# Editing a minibinder against a DUF1579 domain-containing protein

The target is a DUF1579 domain-containing protein from Alphaproteobacteria, possibly a single domain of it.

Target sequence: MTETVWGTPNAQPVISGNLVAERRLVGNLLEESLRAASGGAVLRRDFLTFNRIEGRWEYMSFDTRAAVGMMTAQSLGREKNGTIALVFQPFALPGEGAGQGQMLRMRQEIVRIGPDHIVKDQYFTLADGLGGEWLAHRYDAVRRP

Starting binder: GDDSDNERNARAWLEMRPSSQLSLIQYPAQYAERSGAEDDAPRRAMRQSRDALRELAAASASSPSQRLSPDDLAALDALERRIDRWLDEHPHH

All structures and binding outcomes here are predictions from modeling, not measurements.

## Binder helix 2 and the target's P94–E96 loop

Round 1 introduces N6L and Q30S, and the binder is predicted to hold the target less firmly. In helix 1, leucine cannot make the hydrogen bond that N6 forms with target W6, and it finds no lasting contact instead. In helix 2, the short serine gives up Q30's hydrogen bond to the target's P94 backbone. Losing polar contacts with little in return may explain the decline. The starting design remains the running best.

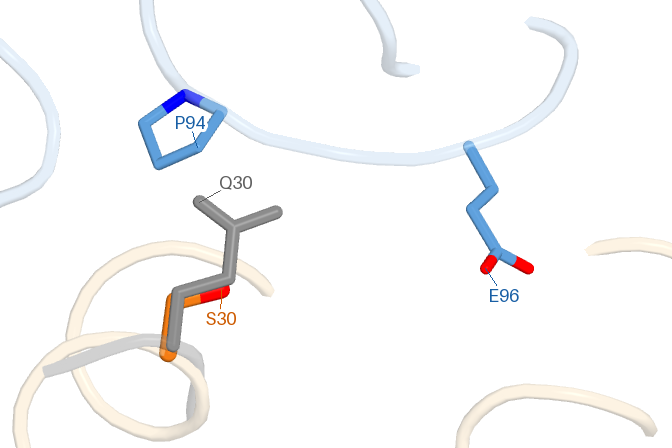
Q30S near target P94 and E96, with the old side chain in gray, the new one in orange and target residues in blue. In every panel, a dashed line is a polar contact in that particular model; a bond that most other predictions lack is treated as absent in the text.

In round 2, the Q26R and Y27N variant has a tighter predicted grip. Binder Q26 hydrogen-bonds to the backbone of target E96, whereas arginine forms a salt bridge with that acidic residue and hydrogen-bonds to the P94 backbone. N27 stays against target L93 but loses the tyrosine's contacts with H137. The charge pairing is a plausible source of the gain, though the edits are not tested separately. Both are carried forward.

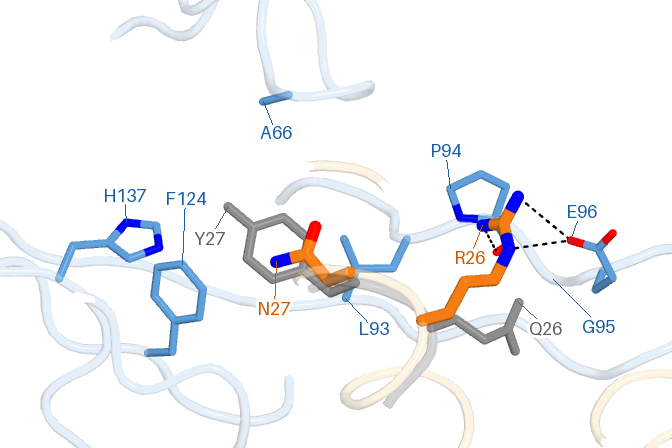
Q26R and Y27N with target L93, P94, G95, E96 and H137.

## Binder position 28 and the target's N-terminal region

Round 3 combines N6L with P28F, and the predicted effect on binding is favorable. Binder P28 touches only target G7, while phenylalanine spreads across V5, G7 and V14, a nonpolar surface suited to a flat ring. Replacing proline may also steady helix 2. L6 again loses the bond to target W6, so position 28 seems the likelier contributor. Both edits join the running best.

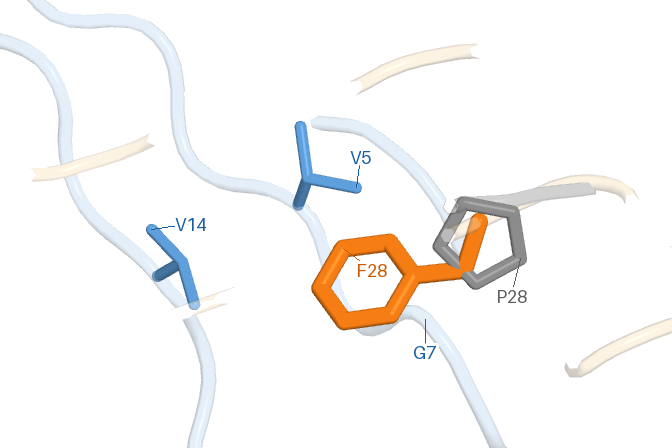
P28F with target V5, G7 and V14.

With E15K and F28M in round 4, the binder is expected to hold the target about as firmly. Lysine loses binder E15's hydrogen bond to the target's G132 backbone, and methionine keeps only G7 of the ring's partners. New packing elsewhere, including binder A12 and M16 against target G131, may compensate, or the edits may offset each other. Neither is kept.

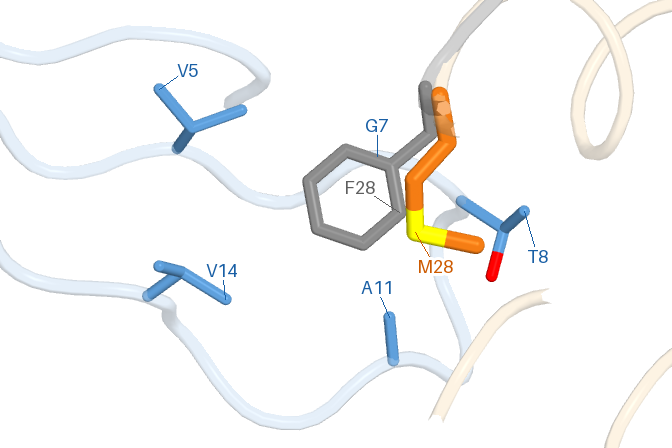
F28M with target V5, G7 and V14.

Round 5 tests F28Y and D71E, and the modeled grip is looser. Tyrosine still covers target V5 and G7 but no longer V14, perhaps because its hydroxyl fits poorly on this nonpolar patch. In helix 4, E71 rests against target A98 just as the aspartate does. The running best is unchanged.

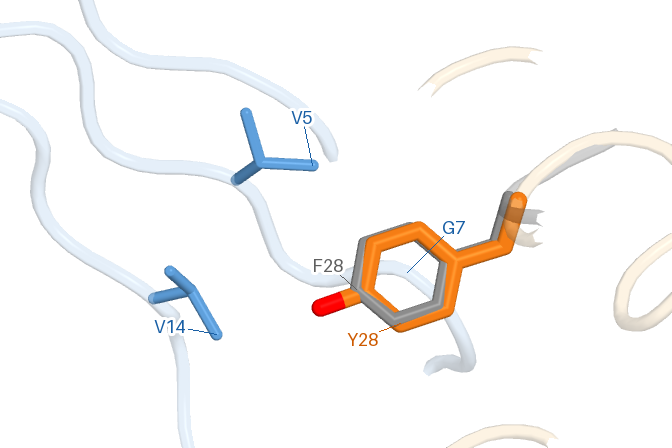
F28Y with target V5, G7 and V14.

## The contact face of binder helix 2

Round 6 makes R26K and R34K, with an unfavorable predicted effect on binding. K26 preserves the salt bridge to target E96. K34 still lies against target R65 but lacks the arginine's hydrogen bond to the A66 backbone, and binder L24 loses contact with target L104. Both charges are conserved, so arginine's reach and broader hydrogen-bonding group may matter at one or both sites. The arginines stay.

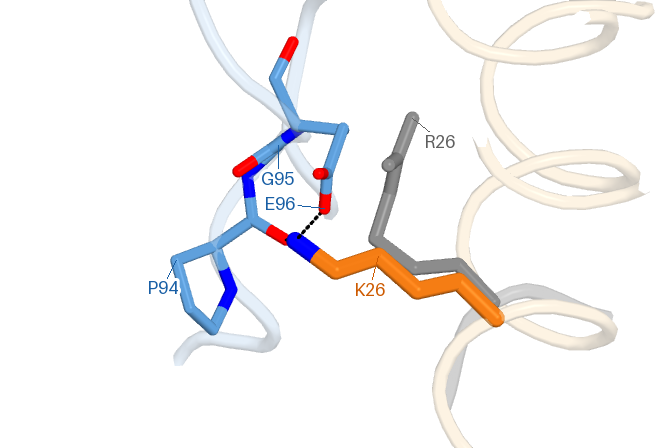
R26K with target P94, G95 and E96.

With L24M and A45T in round 7, the binder holds the target less firmly in the model. Binder L24 sits against target L104 and W134, and the longer methionine also reaches L93 and F124. In helix 3, position 45 only grazes target V14 before and after. Meanwhile, binder N9 loses target P9 and binder W13 loses N10, suggesting that the extra packing comes at a cost to helix 1. Both edits are dropped.

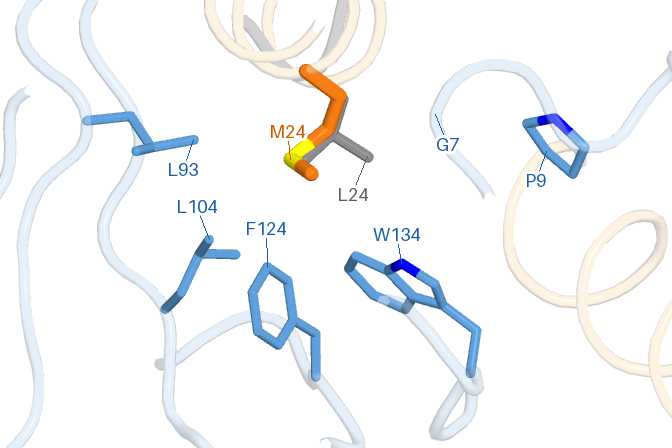
L24M with target L93, L104, F124 and W134.

Round 8's R26Q and Q30L variant has a looser predicted grip. Restoring glutamine at binder position 26 trades the salt bridge with target E96 for a backbone hydrogen bond. L30 gains packing on target P94, where Q30 now contributes little, but binder S20, S23 and L24 each lose a contact. The result is consistent with a preference for positive charge opposite E96. The running best stands.

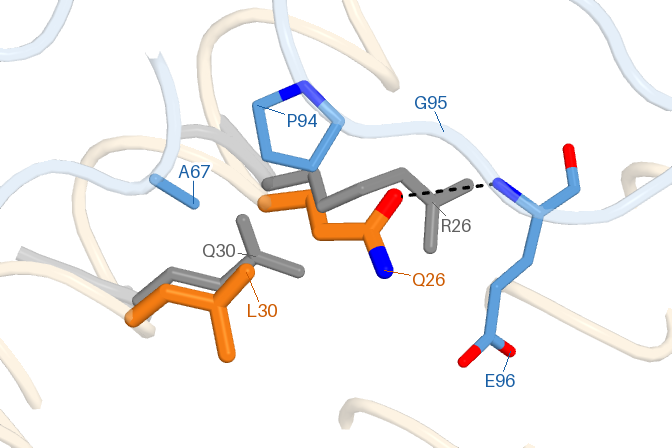
R26Q and Q30L with target A67, P94, G95 and E96.

## The binder's first loop and helices 2 and 3

Round 9 pairs M16V with A41Q, and the predicted effect is strongly unfavorable. From the loop after helix 1, binder M16 reaches target P9, L126 and W134, whereas the short, branched valine makes no stable contact. In helix 3, Q41 adds target V14 to the alanine's contact with S16. Vacating a hydrophobic site probably outweighs that addition, and the pair is discarded.

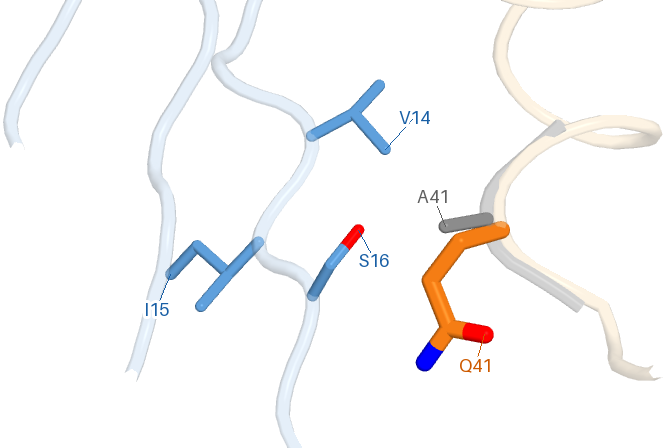
A41Q with target V14, I15 and S16.

With S23F and A41R in round 10, the binder is predicted to hold the target far less firmly. Phenylalanine adds packing on target L93 and G99 but sacrifices the serine's hydrogen bond to the Q100 backbone. R41 reaches target V14 and hydrogen-bonds to S16. Nearby, binder S20, L24 and F28 lose target L126, L104 and V5, respectively, as though the added bulk unseats helix 2. Neither edit is retained.

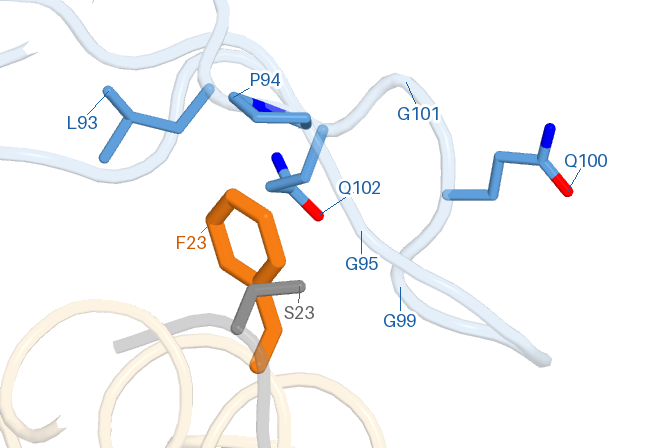
S23F with target L93, G99, Q100 and Q102.

In round 11, the L24Q and R26L variant's computed grip is much looser. Q24 keeps target W134 but loses L104, placing a polar amide among hydrophobic side chains. L26 lies against target G95 and E96 but cannot form the salt bridge. Each edit mismatches its surroundings, so both may contribute. The running best is unchanged.

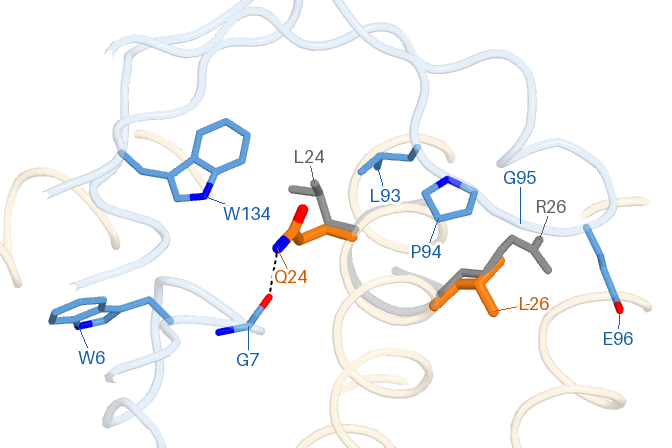
L24Q and R26L with target L93, P94, G95, E96 and W134.

Round 12 tests F28Y with Y31F, and the expected effect on binding is unfavorable. As in round 5, Y28 loses target V14. Binder Y31 hydrogen-bonds to target E3 and R65 and packs against both and V5, while F31 retains only the packing on R65. A hydroxyl thus appears useful beside these charged residues and less so at position 28. Both edits are set aside.

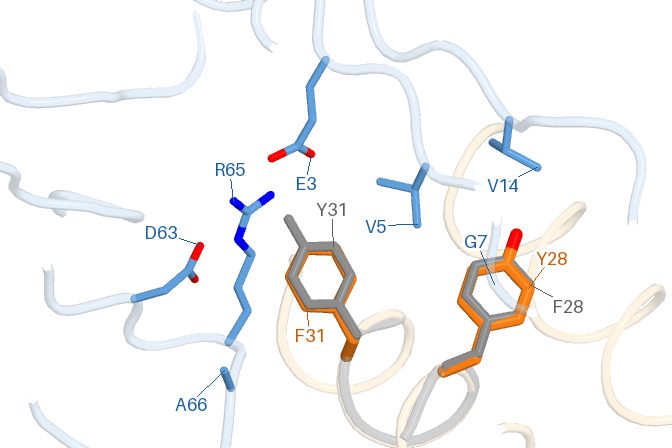
Y31F and F28Y with target E3, V5, V14 and R65.

With M16I and F28D in round 13, the modeled binder holds the target far less firmly. Isoleucine keeps target L126 and W134 but misses P9. Aspartate touches only target G7, putting a charge beside the valines that F28 covers. M28 has the same lone contact in round 4 with no overall loss, so the charge or the branched residue at position 16 may be responsible. Neither is adopted.

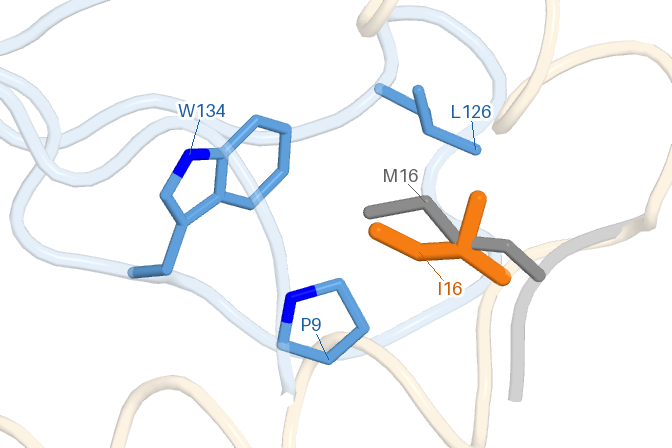
M16I with target P9, L126 and W134.

## Binder helix 1 and the surrounding contacts

Round 14's N9E and L24V variant has a much looser predicted grip. E9 packs on target P9 and W134 but loses the asparagine's hydrogen bond to the P9 backbone, and it brings a charge against nonpolar rings. The shorter V24 touches target T8 and W134 but no longer L104. Either change could account for the loss, and both are dropped.

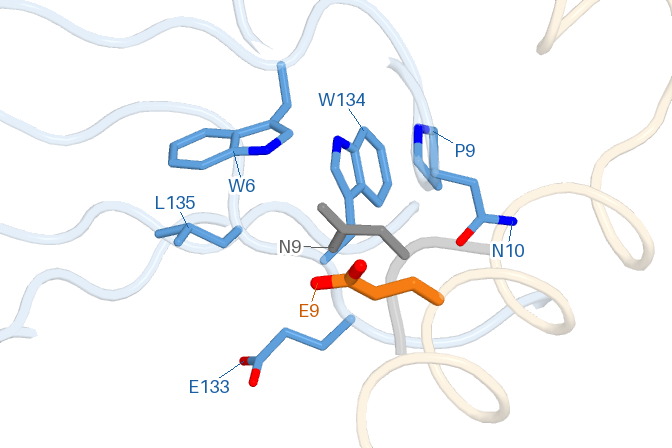
N9E with target P9, N10, W134 and L135.

Round 15 makes A10L and R34Q, and the computed effect on binding is unfavorable. Binder A10 has no stable contact, and leucine only brushes target N10. Q34 stays against target R65 but, like K34 earlier, loses the hydrogen bond to the A66 backbone. That shared loss suggests a role for the arginine, which remains in the running best.

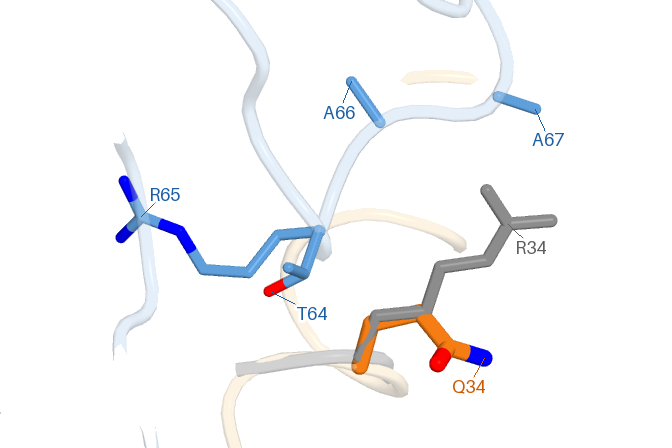
R34Q with target T64, R65, A66 and A67.

With N9I and A75K in round 16, the binder is predicted to hold the target about as firmly. Isoleucine exchanges the bond to the target's P9 backbone for broader packing on W6, T8, P9 and W134. In helix 4, K75 hydrogen-bonds to the backbone of target E96, which alanine scarcely reaches. Binder W13 loses target T8 and N10, however, which may cancel these gains. The edits are not carried forward.

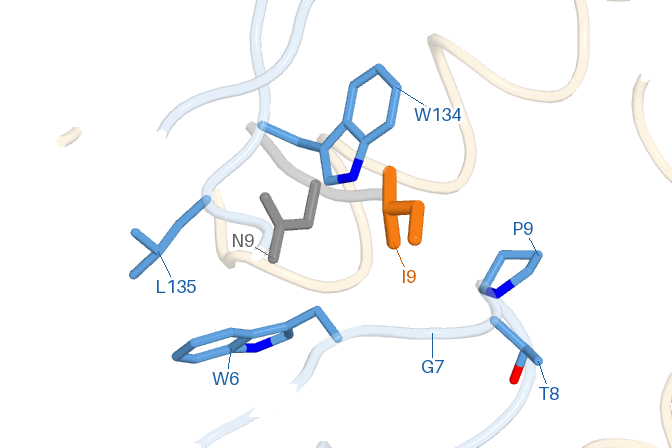
N9I with target W6, T8, P9 and W134.

In round 17, the E15G and Q30T variant has a tighter predicted grip. Glycine gives up binder E15's packing on target G131 and hydrogen bond to the G132 backbone. T30, like Q30, only skims target R65. Elsewhere, binder D5, L6 and L24 gain packing on target L135, Q12 and P9, respectively. A small repositioning is possible, but contacts at the edited sites do not explain the result. This variant becomes the running best.

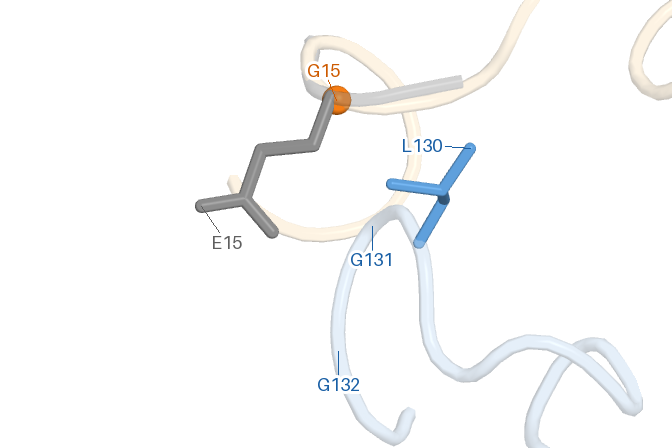
E15G with target L130, G131 and G132.

## What the predictions favor

The round 17 design is the overall best, carrying N6L, E15G, Q26R, Y27N, P28F and Q30T. Its interface is modeled with confidence, and it is predicted to bind far better than the start.

Final binder: GDDSDLERNARAWLGMRPSSQLSLIRNFATYAERSGAEDDAPRRAMRQSRDALRELAAASASSPSQRLSPDDLAALDALERRIDRWLDEHPHH

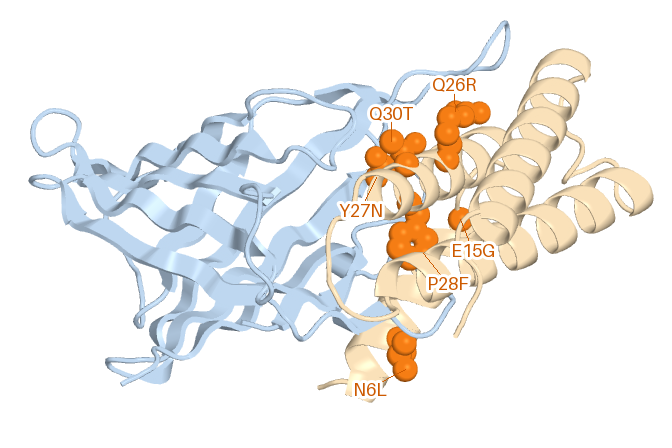
The final complex, with the target in pale blue, the binder in pale orange and side chains that differ from the start as orange spheres.

Because every round pairs its edits, preferences at single positions are inferences. The predictions favor a hydrophobic center, with binder M16 against target L126 and W134, L24 against P9, L104 and W134, and F28 across V5, G7 and V14. Methionine may be tolerated at position 28. Binder W13, which is never varied, covers target T8 to N10.

Around this center, they favor matched polar groups: binder R26 opposite target E96, the Y31 hydroxyl between E3 and R65, R34 at the A66 backbone, and a small S23 at the Q100 backbone. Binder positions 15 and 30 appear to need little direct contact.

The changes to avoid, judging by the variants predicted to bind more weakly, are valine or isoleucine at binder position 16, the tested replacements for L24, R26, Y31 and R34, acidic residues at 9 or 28, tyrosine at 28, and added bulk at 23 or 41. Extra contacts from a larger side chain seem to offer little when they displace those of its neighbors.